User: How does a nanobody grip a surface of short strands and loops rich in serine, threonine and asparagine, whose polar groups are already well served by water? The target is a DUF5666 domain-containing protein from Cyanobacteriota.

Target sequence: MRLNPTRFLFLGVVILASIPAFAQNQGNSFSGRVQRVWEDGFRLNTSGRSITVDTYDICGDNTTRHISAGDQVTVIGEFDGGEFDASSVTKANGTNVCQ

Starting nanobody: QVQLQESGGGLVQAGGSLRLSCAASGSVTSKNVMGWYRQAPGKQREFVAISNAQNAYYAGSVKGRFTISRDNAKNTVYLQMNSLEPEDTAVYYCNVLTASGDYWGQGTQVTVSA

Structure prediction before any mutation:
Amino acid sequence: MRLNPTRFLFLGVVILASIPAFAQNQGNSFSGRVQRVWEDGFRLNTSGRSITVDTYDICGDNTTRHISAGDQVTVIGEFDGGEFDASSVTKANGTNVCQ
Amino acid sequence: QVQLQESGGGLVQAGGSLRLSCAASGSVTSKNVMGWYRQAPGKQREFVAISNAQNAYYAGSVKGRFTISRDNAKNTVYLQMNSLEPEDTAVYYCNVLTASGDYWGQGTQVTVSA
């Protein structure tokens, strides 16, 4: 049910209130324990499933220099082709991996 | 150990606003990743928003309507929820990632009526 500007949105007001564009990023997120690491990715055991994380965009082929099996991480990204393409990986101590 | 206590849930009409709070105690610092997830009846828990040391990230369905923020002096994370829709009805859970793993709050119910 779309109603005009009454409750949902006055274009000018809501746009002004909702979006400082650079302050909000979009993505999906998973947290868990790193199981196996290779040069451009790792397997992440998250609650209820394991996913393959592609880290090439942030680490190139150097993922093993920054992430080890057993690390607790949060990944941000989007699925593409069955792998989770990471745009951010953060360790539990707040360190951003490869950034 | 880490303990998380959520508050601020309730009933609200569509178009309304709520602010959730999650106070963390125990071995938590301002550097730990904290965030919000939600679970509607019959659905899997889904990501809503997280804050790391430098940035905030949002699910597409809430971006532009919800804002996560932190008060590091109180180890408290907030979720300002504006322009609420019935589809936002869920139990909202706070989460913190630590070196020993994830910790979760007990959840706070948000119900948005049409």

Reply: It has to replace that water with well-placed hydrogen bonds and cover what nonpolar surface there is. All structures and outcomes here are computed predictions, untested by experiment. Numbering runs sequentially along each chain, not by an antibody scheme. Each variant is compared with the reference, the best design so far.

User: The binder's Y57, in CDR2, rests against target N25 and I76. Should Y57→R go into affinity maturation?

Reply: No; it is predicted to undermine binding. No reliable pose emerges, so any reason is tentative, but a flexible cation may be a poor replacement for a ring beside isoleucine.

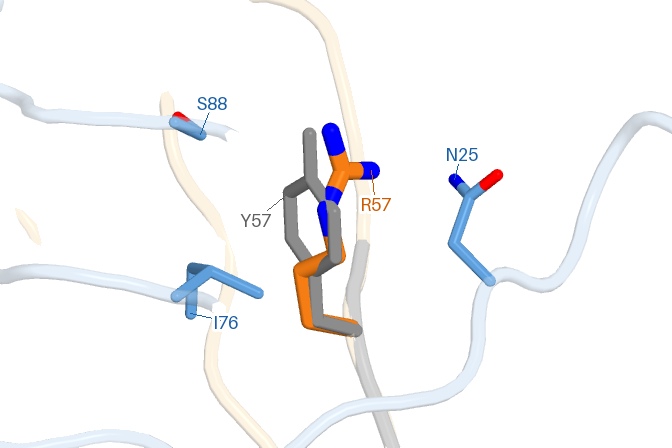
Y57→R overlaid on the earlier pose near target N25, I76 and S88, with the old side chain gray, the new orange and target residues blue. Throughout, dashed lines are the polar contacts of just the one model drawn; the discussion ignores those that don't recur across predictions.

User: Neighbouring Y58 only grazes target N25 and Q26. Would Y58→L be a step backward?

Reply: More like standing still, by prediction. The pose shifts, and leucine meets target Q24 and forms backbone hydrogen bonds with N25 and G27. Binder K31 and N52 lose hydrogen bonds, perhaps cancelling the gain.

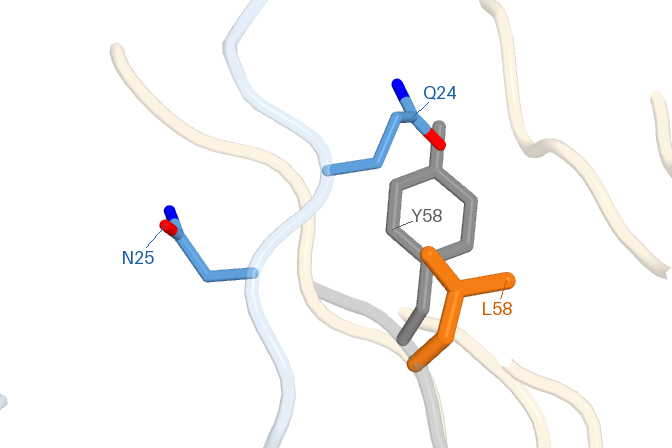
Y58→L with target Q24 and N25.

User: N95, in CDR3, has no steady target contact. Would N95→H disrupt binding?

Reply: No, it enhances predicted binding and becomes the reference. Histidine just brushes target S31, while binder K63 gains a hydrogen bond to the Q24 backbone. So little direct contact leaves the gain largely unexplained.

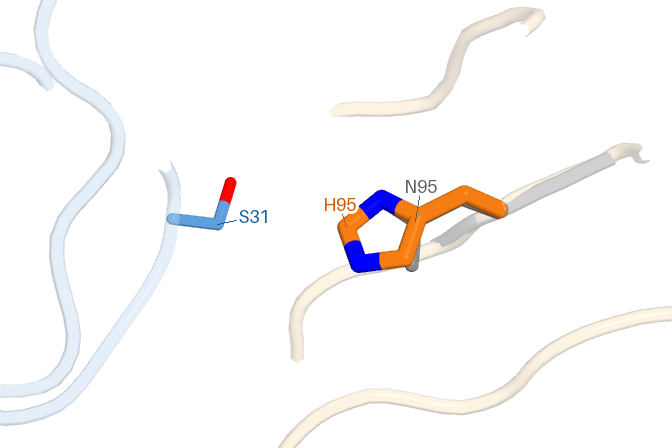
N95→H with target S31.

User: K31, in CDR1, shares a backbone hydrogen bond with target G94. Would K31→S hurt the grip?

Reply: No, modelled binding holds steady. Serine keeps that bond, which needs no particular side chain, and touches target N93. The pose shifts, trading contacts around target N25 to G27. K31 stays.

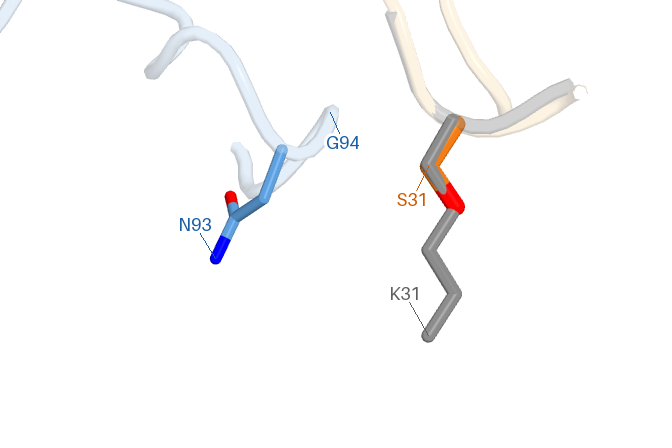
K31→S with target N93 and G94, the old binder overlaid on the new pose.

User: V33, also in CDR1, lies against target T74 and T90. Characterise the effect of V33→P.

Reply: Favourable: predicted binding improves, and proline is carried forward. It sits against target A92, although several contacts elsewhere disappear. Its ring may steady the loop while offering a compact nonpolar surface.

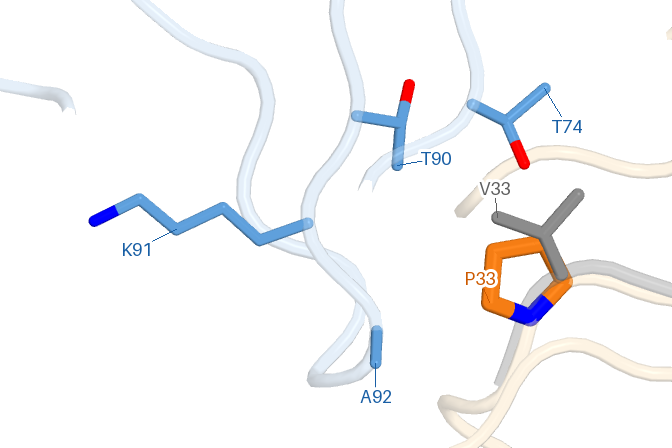
V33→P with target T74, T90, K91 and A92, the old binder overlaid on the new pose.

User: H95 only skims target S31. Should the reversion H95→N go into the next round?

Reply: No; it seems to weaken modelled binding. Asparagine again finds no steady partner, and binder N52 moves from target T90 to G94. Histidine may help indirectly, by influencing how the binder sits.

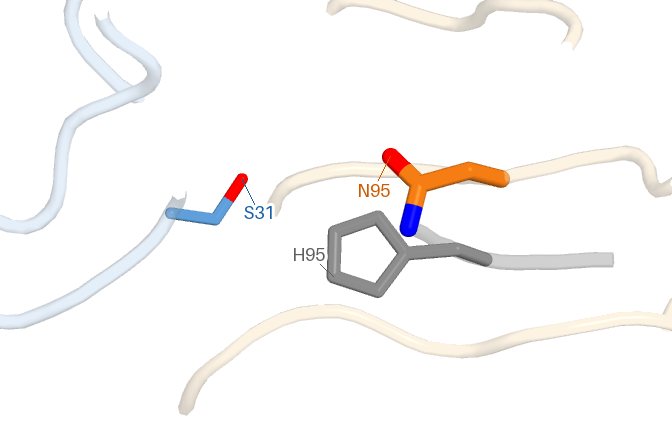
H95→N with target S31.

User: P33 contacts target A92. Would P33→E set the binder back?

Reply: Yes, predicted binding worsens sharply, with no dependable pose. Glutamate probably puts a charge where shedding water is costly, and proline's rigidity is lost too.

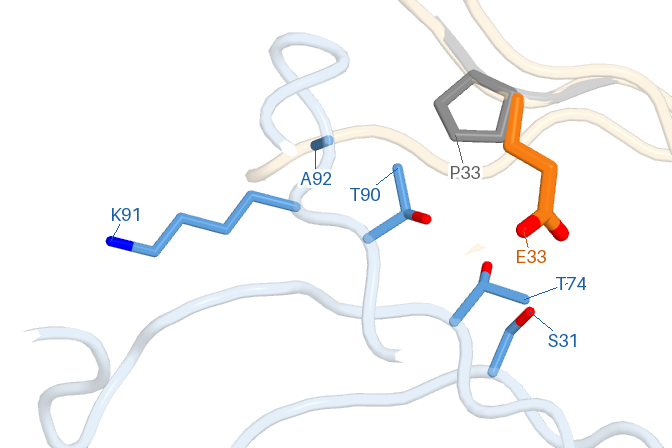
P33→E overlaid on the earlier pose near target T74, T90 and A92.

User: A53, in CDR2, hardly reaches target G94. Would A53→L disrupt binding?

Reply: No, computed binding looks undisturbed. Leucine lies against G94 and forms a backbone hydrogen bond with it, and binder Q54 bonds to the N96 backbone. The added contacts bring no clear gain, so alanine stays.

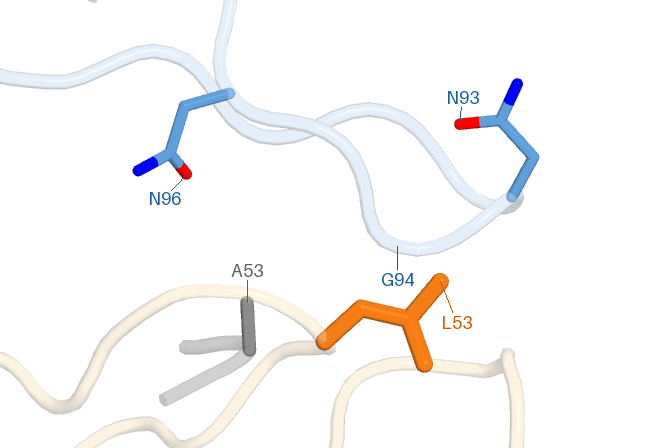
A53→L with target N93, G94 and N96.

User: L97, in CDR3, nestles among target Q72, V73, T74 and A92. Would L97→A loosen the grip?

Reply: Yes, it is expected to weaken binding greatly. Alanine only grazes target S31 and T74, the pose shifts, and binder K31 loses its bond to G94. Leucine's bulk probably anchors the binder on this patch.

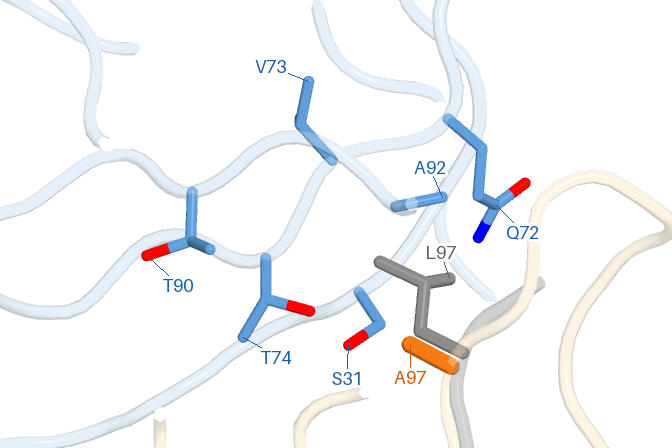
L97→A with target Q72, V73, T74 and A92.

User: A99, further along CDR3, lightly touches target Q72 and A92. What is the effect of A99→D?

Reply: Favourable: modelled binding improves, and aspartate joins the reference. It makes the same faint contacts, so these don't explain the gain. Attraction to a nearby positive charge is one possibility.

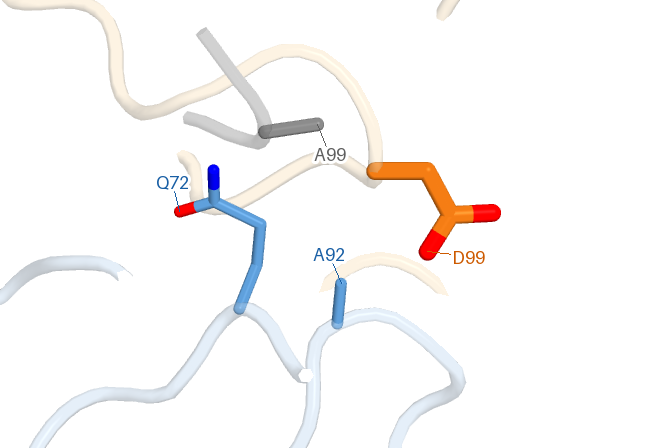
A99→D with target Q72 and A92.

User: N52, in CDR2, presses against target T90 and G94. Does N52→R belong in affinity maturation?

Reply: No; predicted binding declines, even though arginine hydrogen-bonds to target S88, T90 and the T74 backbone. The G94 contact goes, and the new bonds may not repay the cost of confining a long, charged side chain.

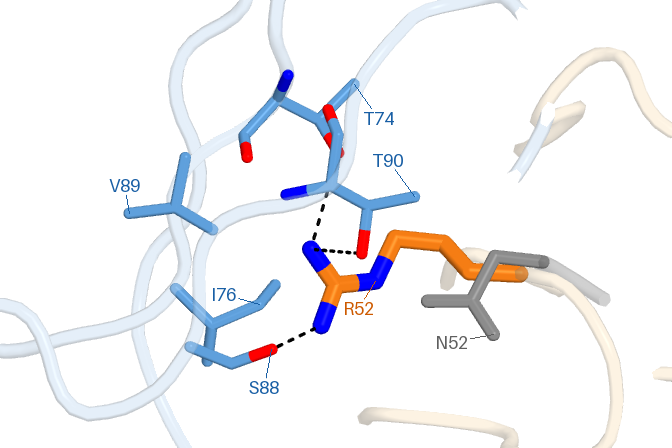
N52→R with target T74, S88 and T90, the old binder overlaid on the new pose.

User: N32, in CDR1, hydrogen-bonds to the backbone of target A92. Would N32→L be a step backward?

Reply: Yes, computed binding worsens. Leucine scarcely meets A92, and its side chain cannot hydrogen-bond. That loss probably outweighs a new backbone bond between binder A53 and target G94.

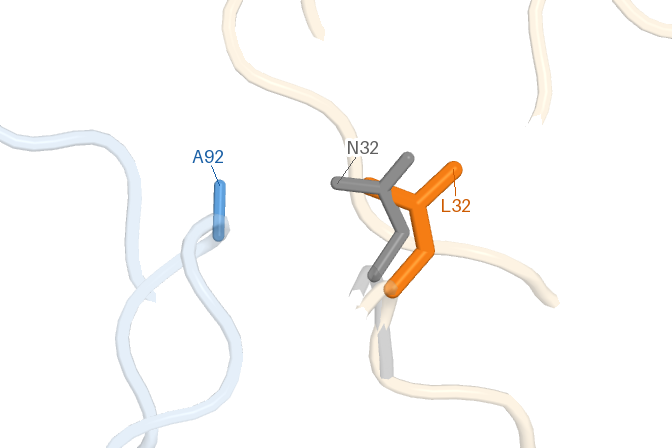
N32→L with target A92.

User: P33 now lies against target T90, A92 and G94. Would P33→T disrupt binding?

Reply: Yes, severely, according to the prediction. Threonine keeps T90 and bonds to the K91 backbone, but loses A92 and G94 as the pose shifts. Taken with valine and glutamate, this suggests the position suits a rigid, nonpolar residue.

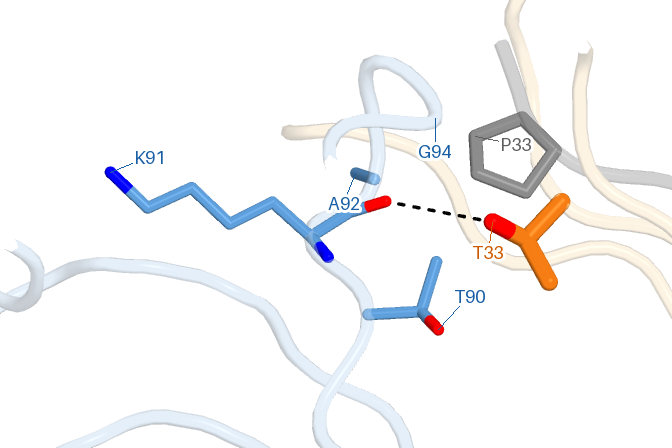
P33→T with target T90, K91, A92 and G94.

User: Y57 currently contacts target I76 and S88. Would Y57→F hurt the grip?

Reply: No, predicted binding holds steady, though phenylalanine only brushes S88. Given the arginine result, the ring seems to matter more than the hydroxyl. Tyrosine stays.

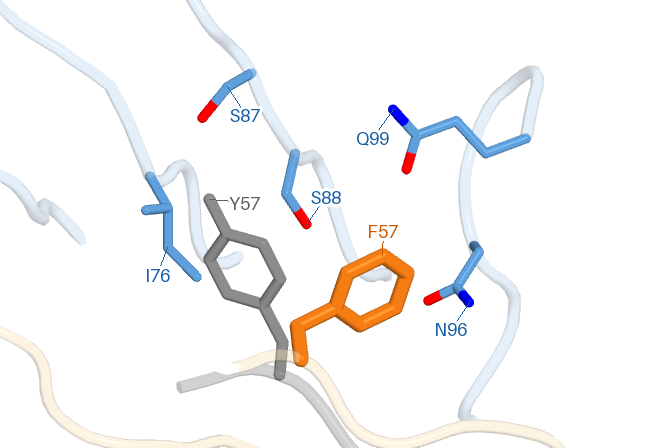
Y57→F with target I76 and S88.

User: A53 still barely reaches target G94. How would you characterise A53→V?

Reply: Favourable: predicted binding improves, making this the reference. Valine fits against G94 with a backbone hydrogen bond, binder Q54 engages target T95 and N96, and binder N55 also bonds to N96. Leucine made similar contacts on an earlier reference without a gain, so valine's shorter, branched shape may position the loop better.

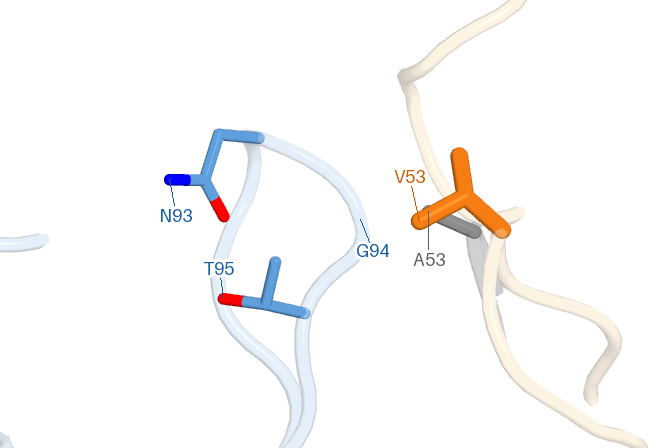
A53→V with target N93, G94 and T95, the old binder overlaid on the new pose.

User: K31 retains its backbone bond to target G94. Should K31→L be taken into maturation?

Reply: No; it appears to reduce modelled binding. Leucine keeps the bond and touches target N93, but binder Q54 loses T95, N55 loses N96, and Y57 swaps I76 for N96. The cost may lie in this CDR2 rearrangement.

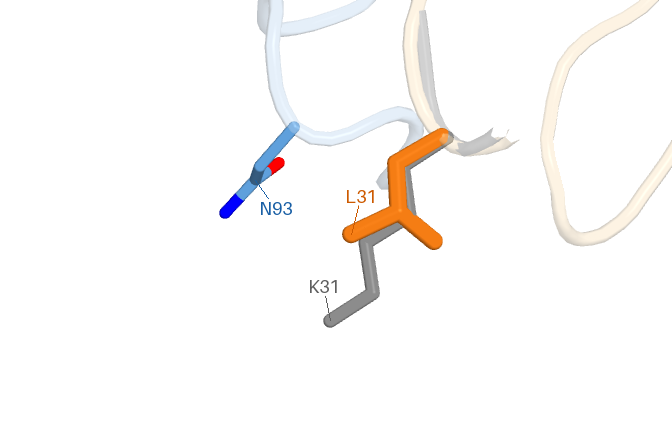
K31→L with target N93, the old binder overlaid on the new pose.

User: With that same G94 bond in the present reference, would K31→S be a step backward?

Reply: Yes, this time predicted binding worsens. The bond survives, but binder Q54 loses target T95 and N96. Lysine may support CDR2 contacts that were absent when serine was tolerated.

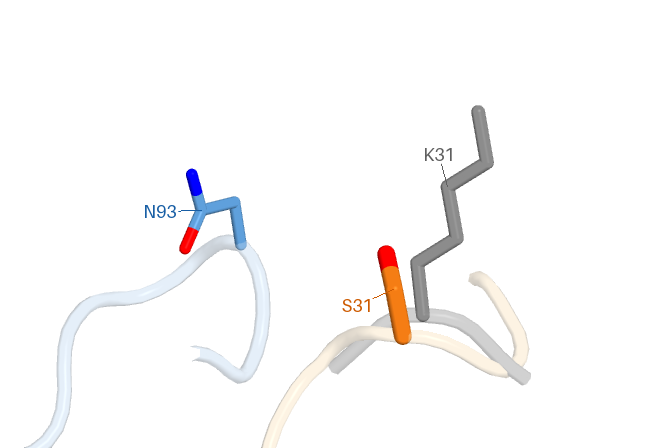
K31→S with target N93.

User: D102, in CDR3, sits against target S31. Would D102→N disrupt binding?

Reply: Yes, the predicted loss is large. Asparagine only skims target S31 and G32, the pose shifts, and binder P33 and Y37 lose contacts. The two side chains are similar in size, which implicates charge or hydrogen-bonding pattern, although no salt bridge is evident.

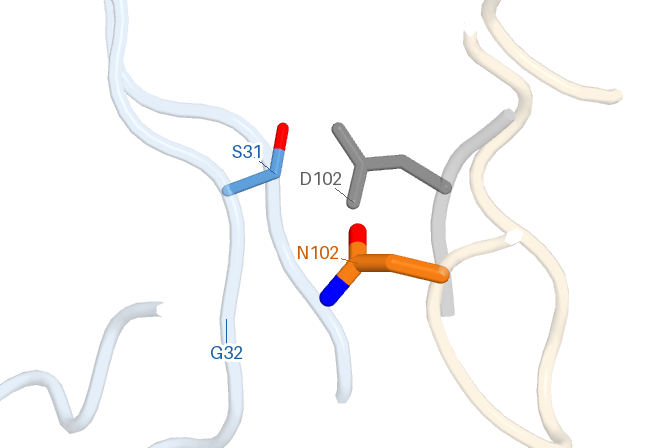
D102→N with target S31 and G32.

User: Which design comes out best, and what does this target want?

Reply: The best carries V33→P, A53→V, N95→H and A99→D. It is predicted to bind far better than the start, with a confidently modelled interface.

Final nanobody: QVQLQESGGGLVQAGGSLRLSCAASGSVTSKNPMGWYRQAPGKQREFVAISNVQNAYYAGSVKGRFTISRDNAKNTVYLQMNSLEPEDTAVYYCHVLTDSGDYWGQGTQVTVSA

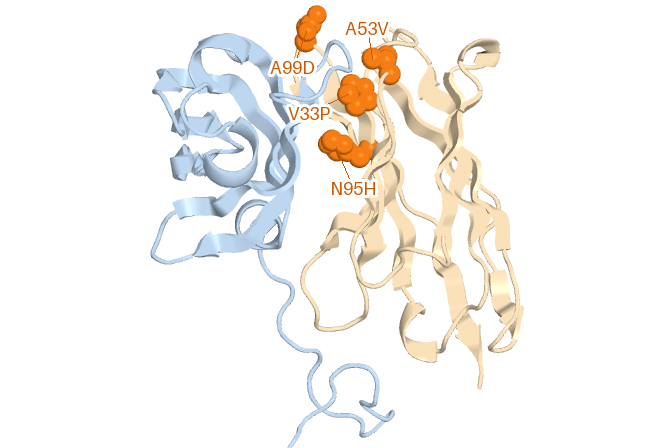
The final complex, with the target pale blue, the binder pale orange and side chains that differ from the start as orange spheres.

The predictions favour two nonpolar anchors on the binder: bulky L97 on target Q72, V73, T74 and A92, and rigid P33 on T90, A92 and G94. Around them, the target's loop from A92 to N96 takes hydrogen bonds from binder K31, N32, N52, V53, Q54 and N55. Small amides suit positions 32 and 52, valine suits 53, and lysine is preferred at 31 once that network forms.

They also favour an aromatic ring at binder position 57, histidine at 95, and aspartates at 99 and 102. D99 makes a backbone hydrogen bond to target R33 in the final model, but the contacts explain these last three preferences poorly.

They argue against shrinking L97, putting polar residues at 33, using arginine at 52 or 57, losing the hydrogen bond from N32, or neutralising D102. On this surface, extra contacts alone do not ensure better predicted binding.